# Nanobody substitutions against a bacterial VRR-NUC domain protein

A tryptophan near the C-terminus is the bulkiest residue of a largely helical site on the target, a bacterial VRR-NUC domain protein. The binder is a 115-residue nanobody. All structures and binding effects described here are computed, not measured.

Target sequence: MEEQKLEQTFKRAVLNHGGLALKLITPGYAGIPDRLAILPGGRVAFVEMKRPGGKPRPLQVKRHEQLRQLGCDVAVIDSNERLGAWLAERWLL

Starting nanobody: QVQLQESGGGLVQAGGSLRLSCAVSGIIDNDYFAYWYRQAPGKQRELVAIIFPGGTTYYADSAKGRFTISRDNTKNTVYLQMDNLKPEDTAVYYCNAFNSAGSYWGQGTQVTVSS

Numbering is sequential along each chain and follows no antibody scheme. Each round modifies the baseline, the best design so far. The starting nanobody has no reliable pose on the target.

## 1. T56D

For T56D, predicted affinity is about level with the baseline, which stays unchanged. The substitution replaces a small hydroxyl side chain in CDR2 with a carboxylate. Neither design docks reliably, so there are no contacts to compare.

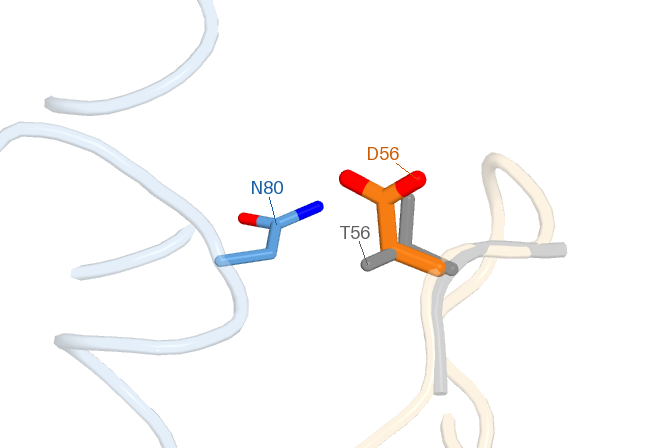
T56D near target N80, with the old binder laid onto the new pose, the old side chain gray, the new one orange and target residues blue. In every panel, a dashed line is a polar contact in that particular model; the text goes by what most predictions agree on, which may be fewer bonds.

## 2. D31W

In the D31W variant, predicted recognition of the target is poorer than in the baseline. A large indole replaces a short acidic side chain in CDR1. The pose remains uncertain, leaving open whether charge or size is responsible.

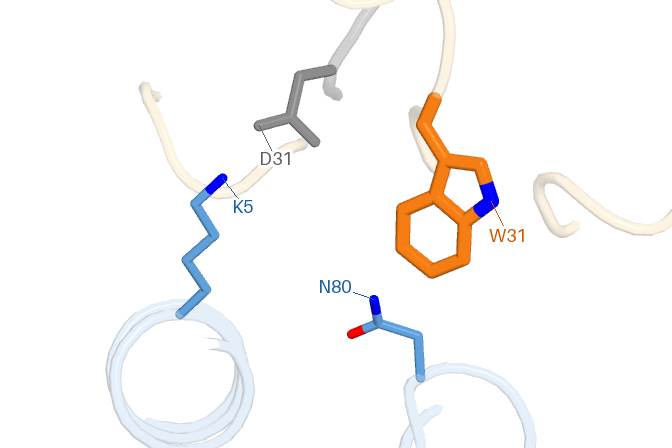
D31W beside target K5 and N80.

## 3. F33R

With F33R, modelled binding weakens. CDR1 trades an aromatic ring for a flexible cation, which may remove useful nonpolar surface, although neither design has a pose firm enough to show this.

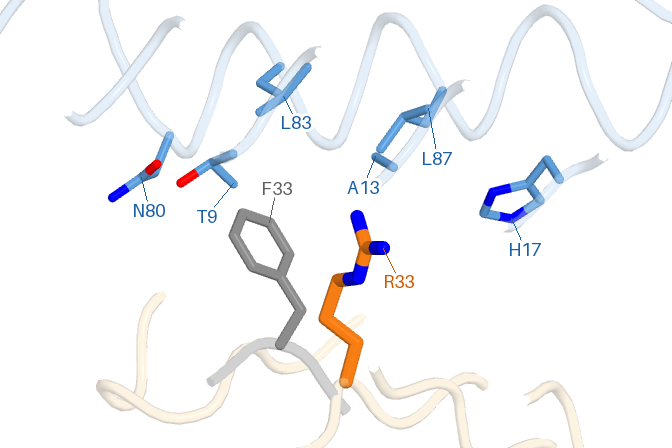
F33R among target T9, A13, H17, N80, L83 and L87.

## 4. N96D

With N96D applied, binding is expected to be reduced. This CDR3 substitution preserves size but adds a negative charge and removes a hydrogen-bond donor. No dependable contacts explain the decline.

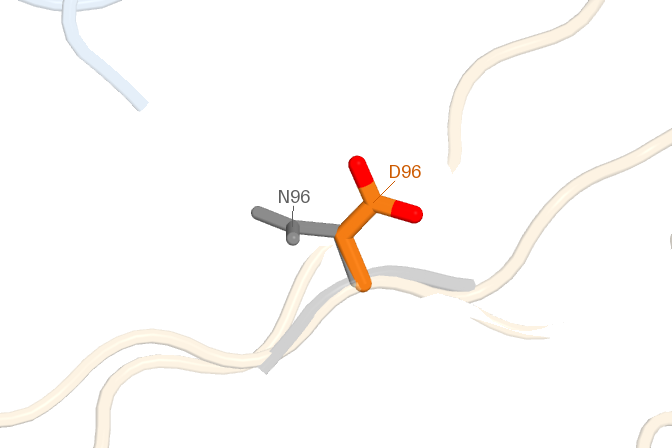
N96D, with the old binder laid onto the new pose and no target residue close enough to draw.

## 5. N99D and S100L

There is reason to expect that N99D and S100L together make binding weaker. CDR3 gains an acid and a branched hydrophobic side chain, and the nanobody still lacks a settled placement. The two effects cannot be separated.

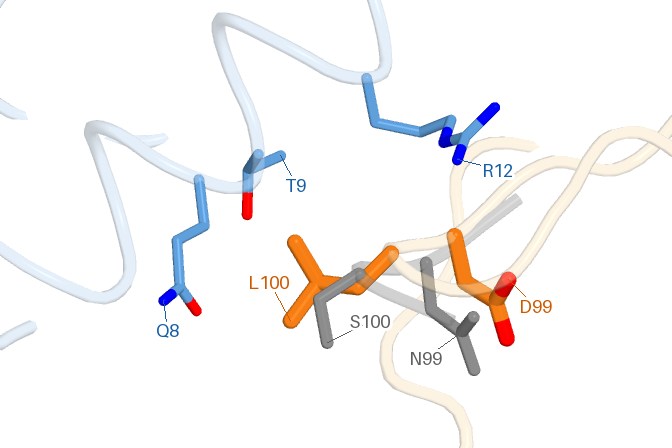
N99D and S100L near target Q8, T9 and R12.

## 6. S100R

For S100R, predicted affinity is down. A long, positively charged side chain replaces a small polar one in CDR3. With both poses unresolved, the cause is unclear.

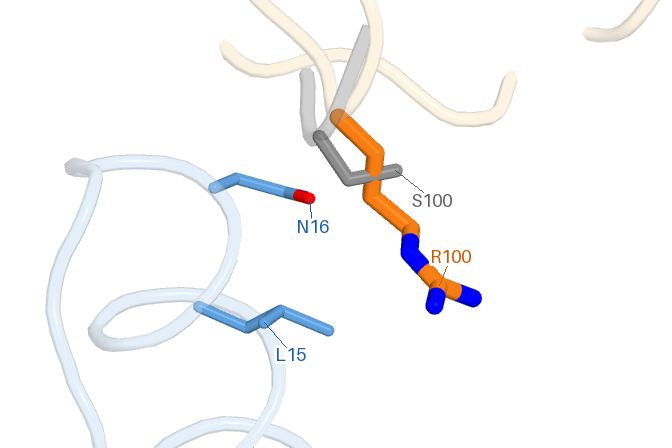
S100R near target L15 and N16, with the old binder laid onto the new pose.

## 7. Y35H

In the Y35H variant, computed recognition is poorer, and the starting design remains the baseline. Histidine keeps a ring at this CDR1 position but lacks the reach and hydroxyl of tyrosine. No trustworthy contacts show which difference matters.

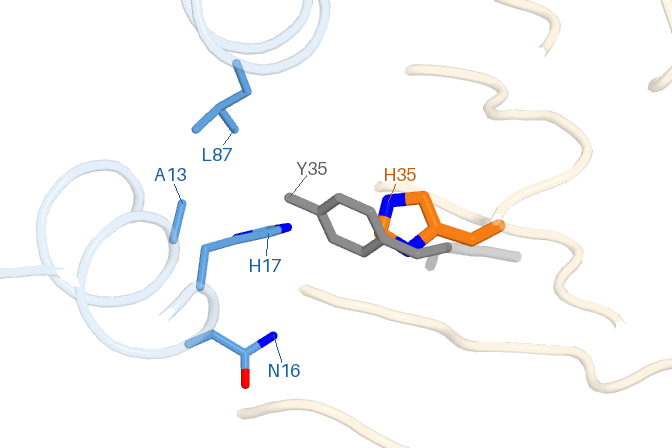
Y35H beside target A13, N16, H17 and L87.

## 8. S100N

With S100N, predicted binding improves greatly, and the variant becomes the baseline. Where the serine design has no reliable placement, this one adopts a defined pose. In CDR3, N100 rests against target K5 and forms backbone hydrogen bonds with target T9 and R12.

A compact, neutral amide plausibly suits this basic patch better than arginine does. Because the hydrogen bonds involve backbone, the benefit may also come from loop conformation, and the contacts alone do not explain its size.

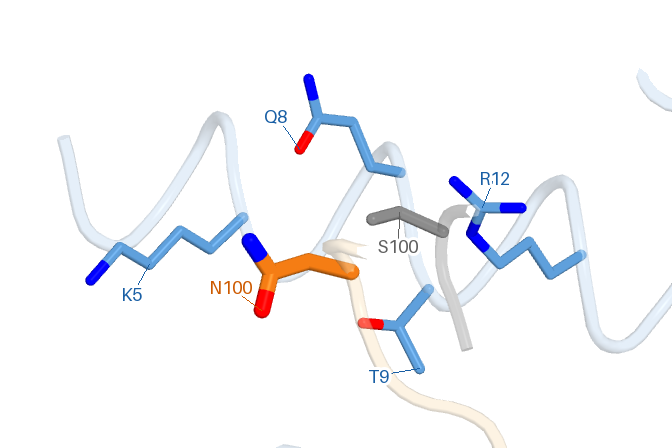
S100N with target K5, Q8, T9 and R12.

## 9. F33D

With F33D applied, binding is expected to be sharply reduced. In the baseline, F33 of CDR1 lies against target T9, N80, L83, G84 and L87, bridging segments far apart in sequence. With aspartate, the defined pose is lost. This partly hydrophobic surface probably accommodates a ring better than a charge, consistent with the decline for F33R.

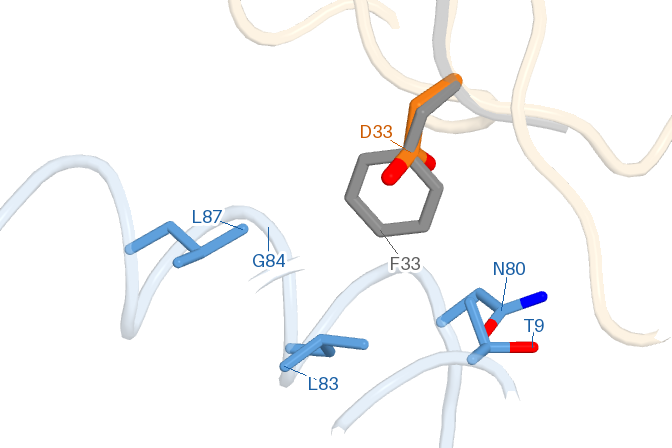
F33D laid onto the earlier pose, among target T9, N80, L83, G84 and L87.

## 10. P53Y

There is reason to expect that P53Y makes binding much weaker. P53 in CDR2 sits against target N80, whereas the tyrosine variant cannot be placed reliably. Proline may hold the loop in a useful shape, or the larger ring may crowd the interface.

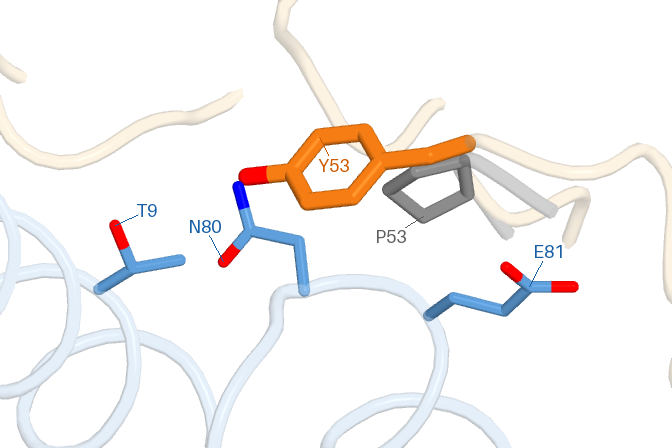
P53Y laid onto the earlier pose, near target T9, N80 and E81.

## 11. F52M

For F52M, predicted affinity is up, and the substitution is carried forward. F52 in CDR2 contacts target G84, L87 and A88. M52 instead lies against N80, E81 and G84, and the pose shifts.

Binder D31 gives up its hydrogen bond and packing with target N80 and gains a salt bridge to target K5. Binder L47 and I50 both gain contact with target L92, while binder F33 loses contact with target G84. Removing the rigid ring may let the nanobody settle differently, so the benefit could be spread across the interface.

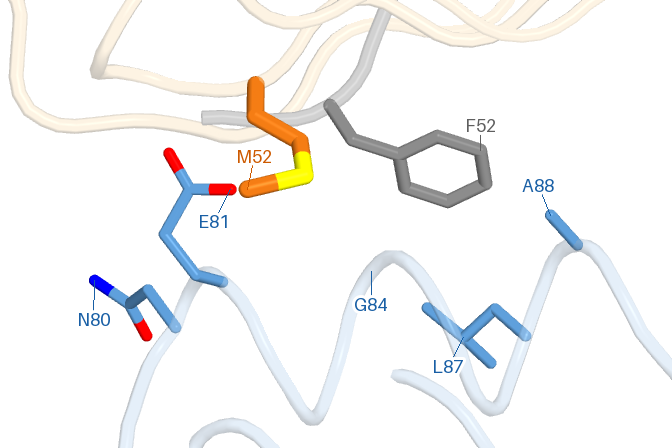
F52M with target N80, E81, G84, L87 and A88.

## 12. D31Y

In the D31Y variant, predicted recognition is far poorer than in the baseline. Tyrosine cannot preserve the salt bridge from this CDR1 position to target K5, and the pose becomes uncertain. D31W also fares worse, in a design with no established bridge, so aromatic bulk may be a liability alongside the lost charge.

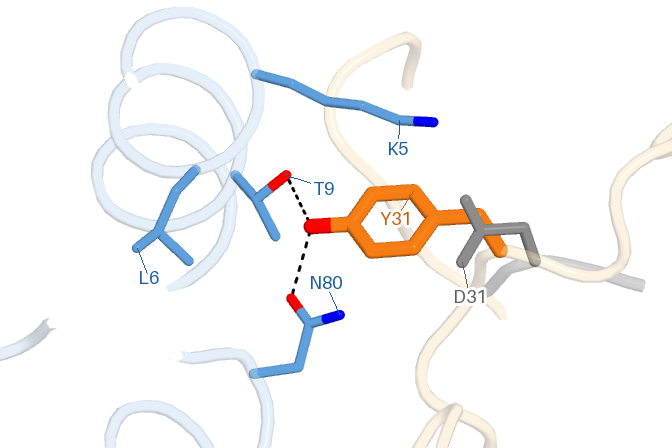
D31Y near target K5, L6, T9 and N80.

## 13. N99F

With N99F, modelled binding weakens. N99 in CDR3 only grazes target T9 and R12, and F99 merely brushes target N16 in a different pose. Such marginal contacts explain little, and an indirect effect on the loop is possible.

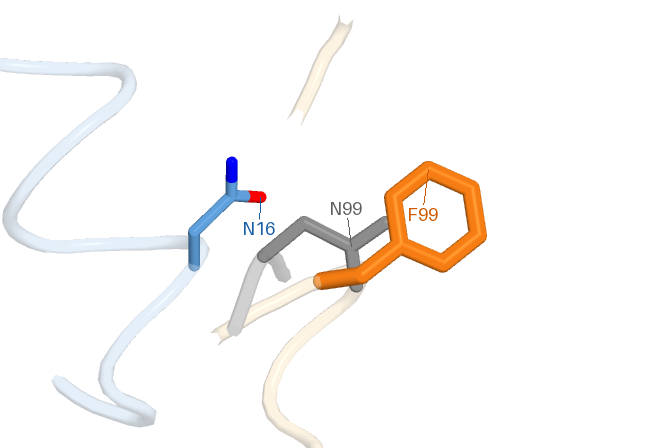
N99F near target N16, with the old binder laid onto the new pose.

## 14. Y35R

With Y35R applied, binding is expected to fall steeply. Y35 in CDR1 both leans on target H17 and hydrogen-bonds to it, while the arginine variant has no dependable pose. Together with Y35H, this suggests that the position needs tyrosine's combination of a ring and a well-placed hydroxyl.

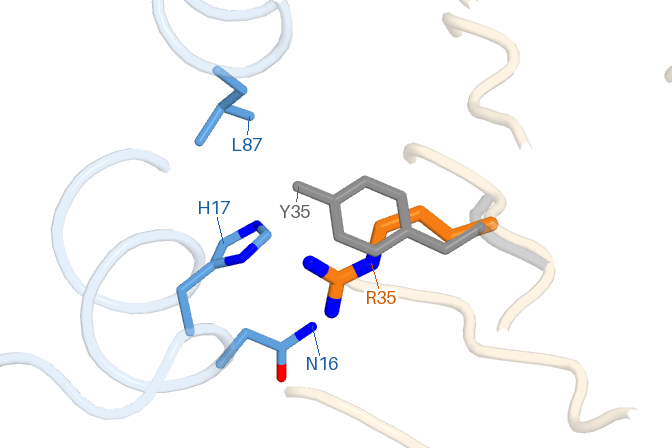
Y35R laid onto the earlier pose, near target N16, H17 and L87.

## 15. G54S

There is reason to expect that G54S makes binding stronger, and it joins the baseline. G54 in CDR2 has no persistent target contact, whereas S54 hydrogen-bonds to target E81. A small hydroxyl is a good donor for a carboxylate, and this gain apparently outweighs the loss of the backbone hydrogen bond between binder N100 and target R12.

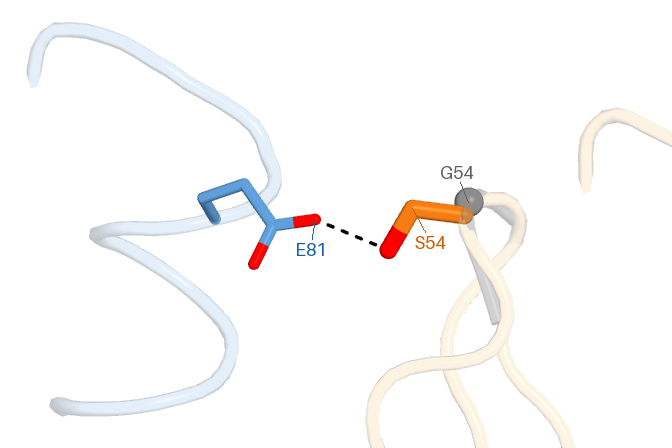
G54S beside target E81.

## 16. M52T and N100S

For M52T with N100S, predicted affinity is up, and both substitutions are kept. In CDR2, the packing of M52 against target N80, E81 and G84 gives way to a hydrogen bond from T52 to E81, and binder P53 gains contact with N80.

In CDR3, S100 retains the contacts of N100 with target K5, Q8 and T9 and recovers the backbone hydrogen bond to R12. Either added bond could contribute, but neither substitution is tested alone here.

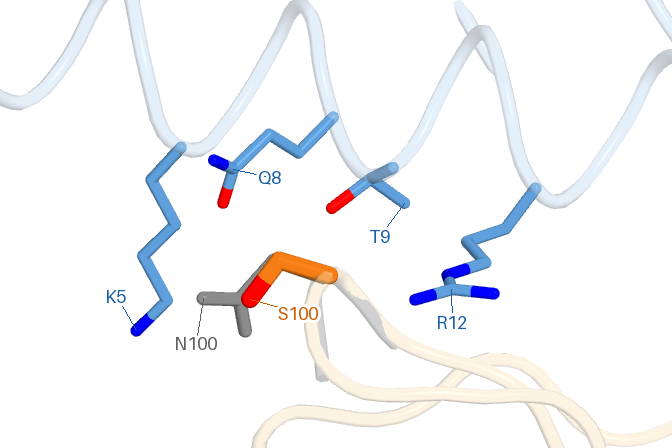
N100S with target K5, Q8, T9 and R12.

## The best design and what the target favors

The round 16 design is the best overall, with a confidently modelled interface and far better predicted binding than the start.

Final nanobody: QVQLQESGGGLVQAGGSLRLSCAVSGIIDNDYFAYWYRQAPGKQRELVAIITPSGTTYYADSAKGRFTISRDNTKNTVYLQMDNLKPEDTAVYYCNAFNSAGSYWGQGTQVTVSS

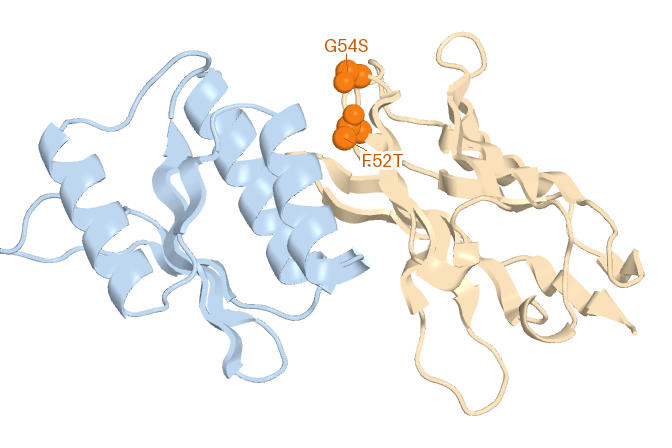
The final complex, with the target pale blue, the binder pale orange and side chains that differ from the start as orange spheres.

The net changes are only F52T and G54S. S100N first yields a defined pose, yet asparagine is dispensable once CDR2 has changed.

The predictions favor a nonpolar core with polar contacts around it. Binder F33 supplies an aromatic ring against target T9, N80, L83, G84 and L87, and binder Y35 pairs with target H17. Framework L47 meets target W91 and L92, binder I50 meets L87, A88 and L92, and binder Y58 covers G84, A85 and A88, although these three binder positions are never varied.

Around this core, the models favor small hydroxyl side chains at binder positions 52, 54 and 56, all hydrogen-bonded to target E81, along with proline at 53 and an acid at 31 facing target K5. In CDR3, a compact, neutral polar residue suits position 100. Binder F98 rests on target T9 and A13, binder A101 forms a backbone hydrogen bond with target R12, and binder N96 and S103 hydrogen-bond to target N16.

On the binder, the predictions disfavor charge at 33, large aromatics at 31, 53 or 99, histidine or arginine at 35, aspartate at 96 and arginine at 100.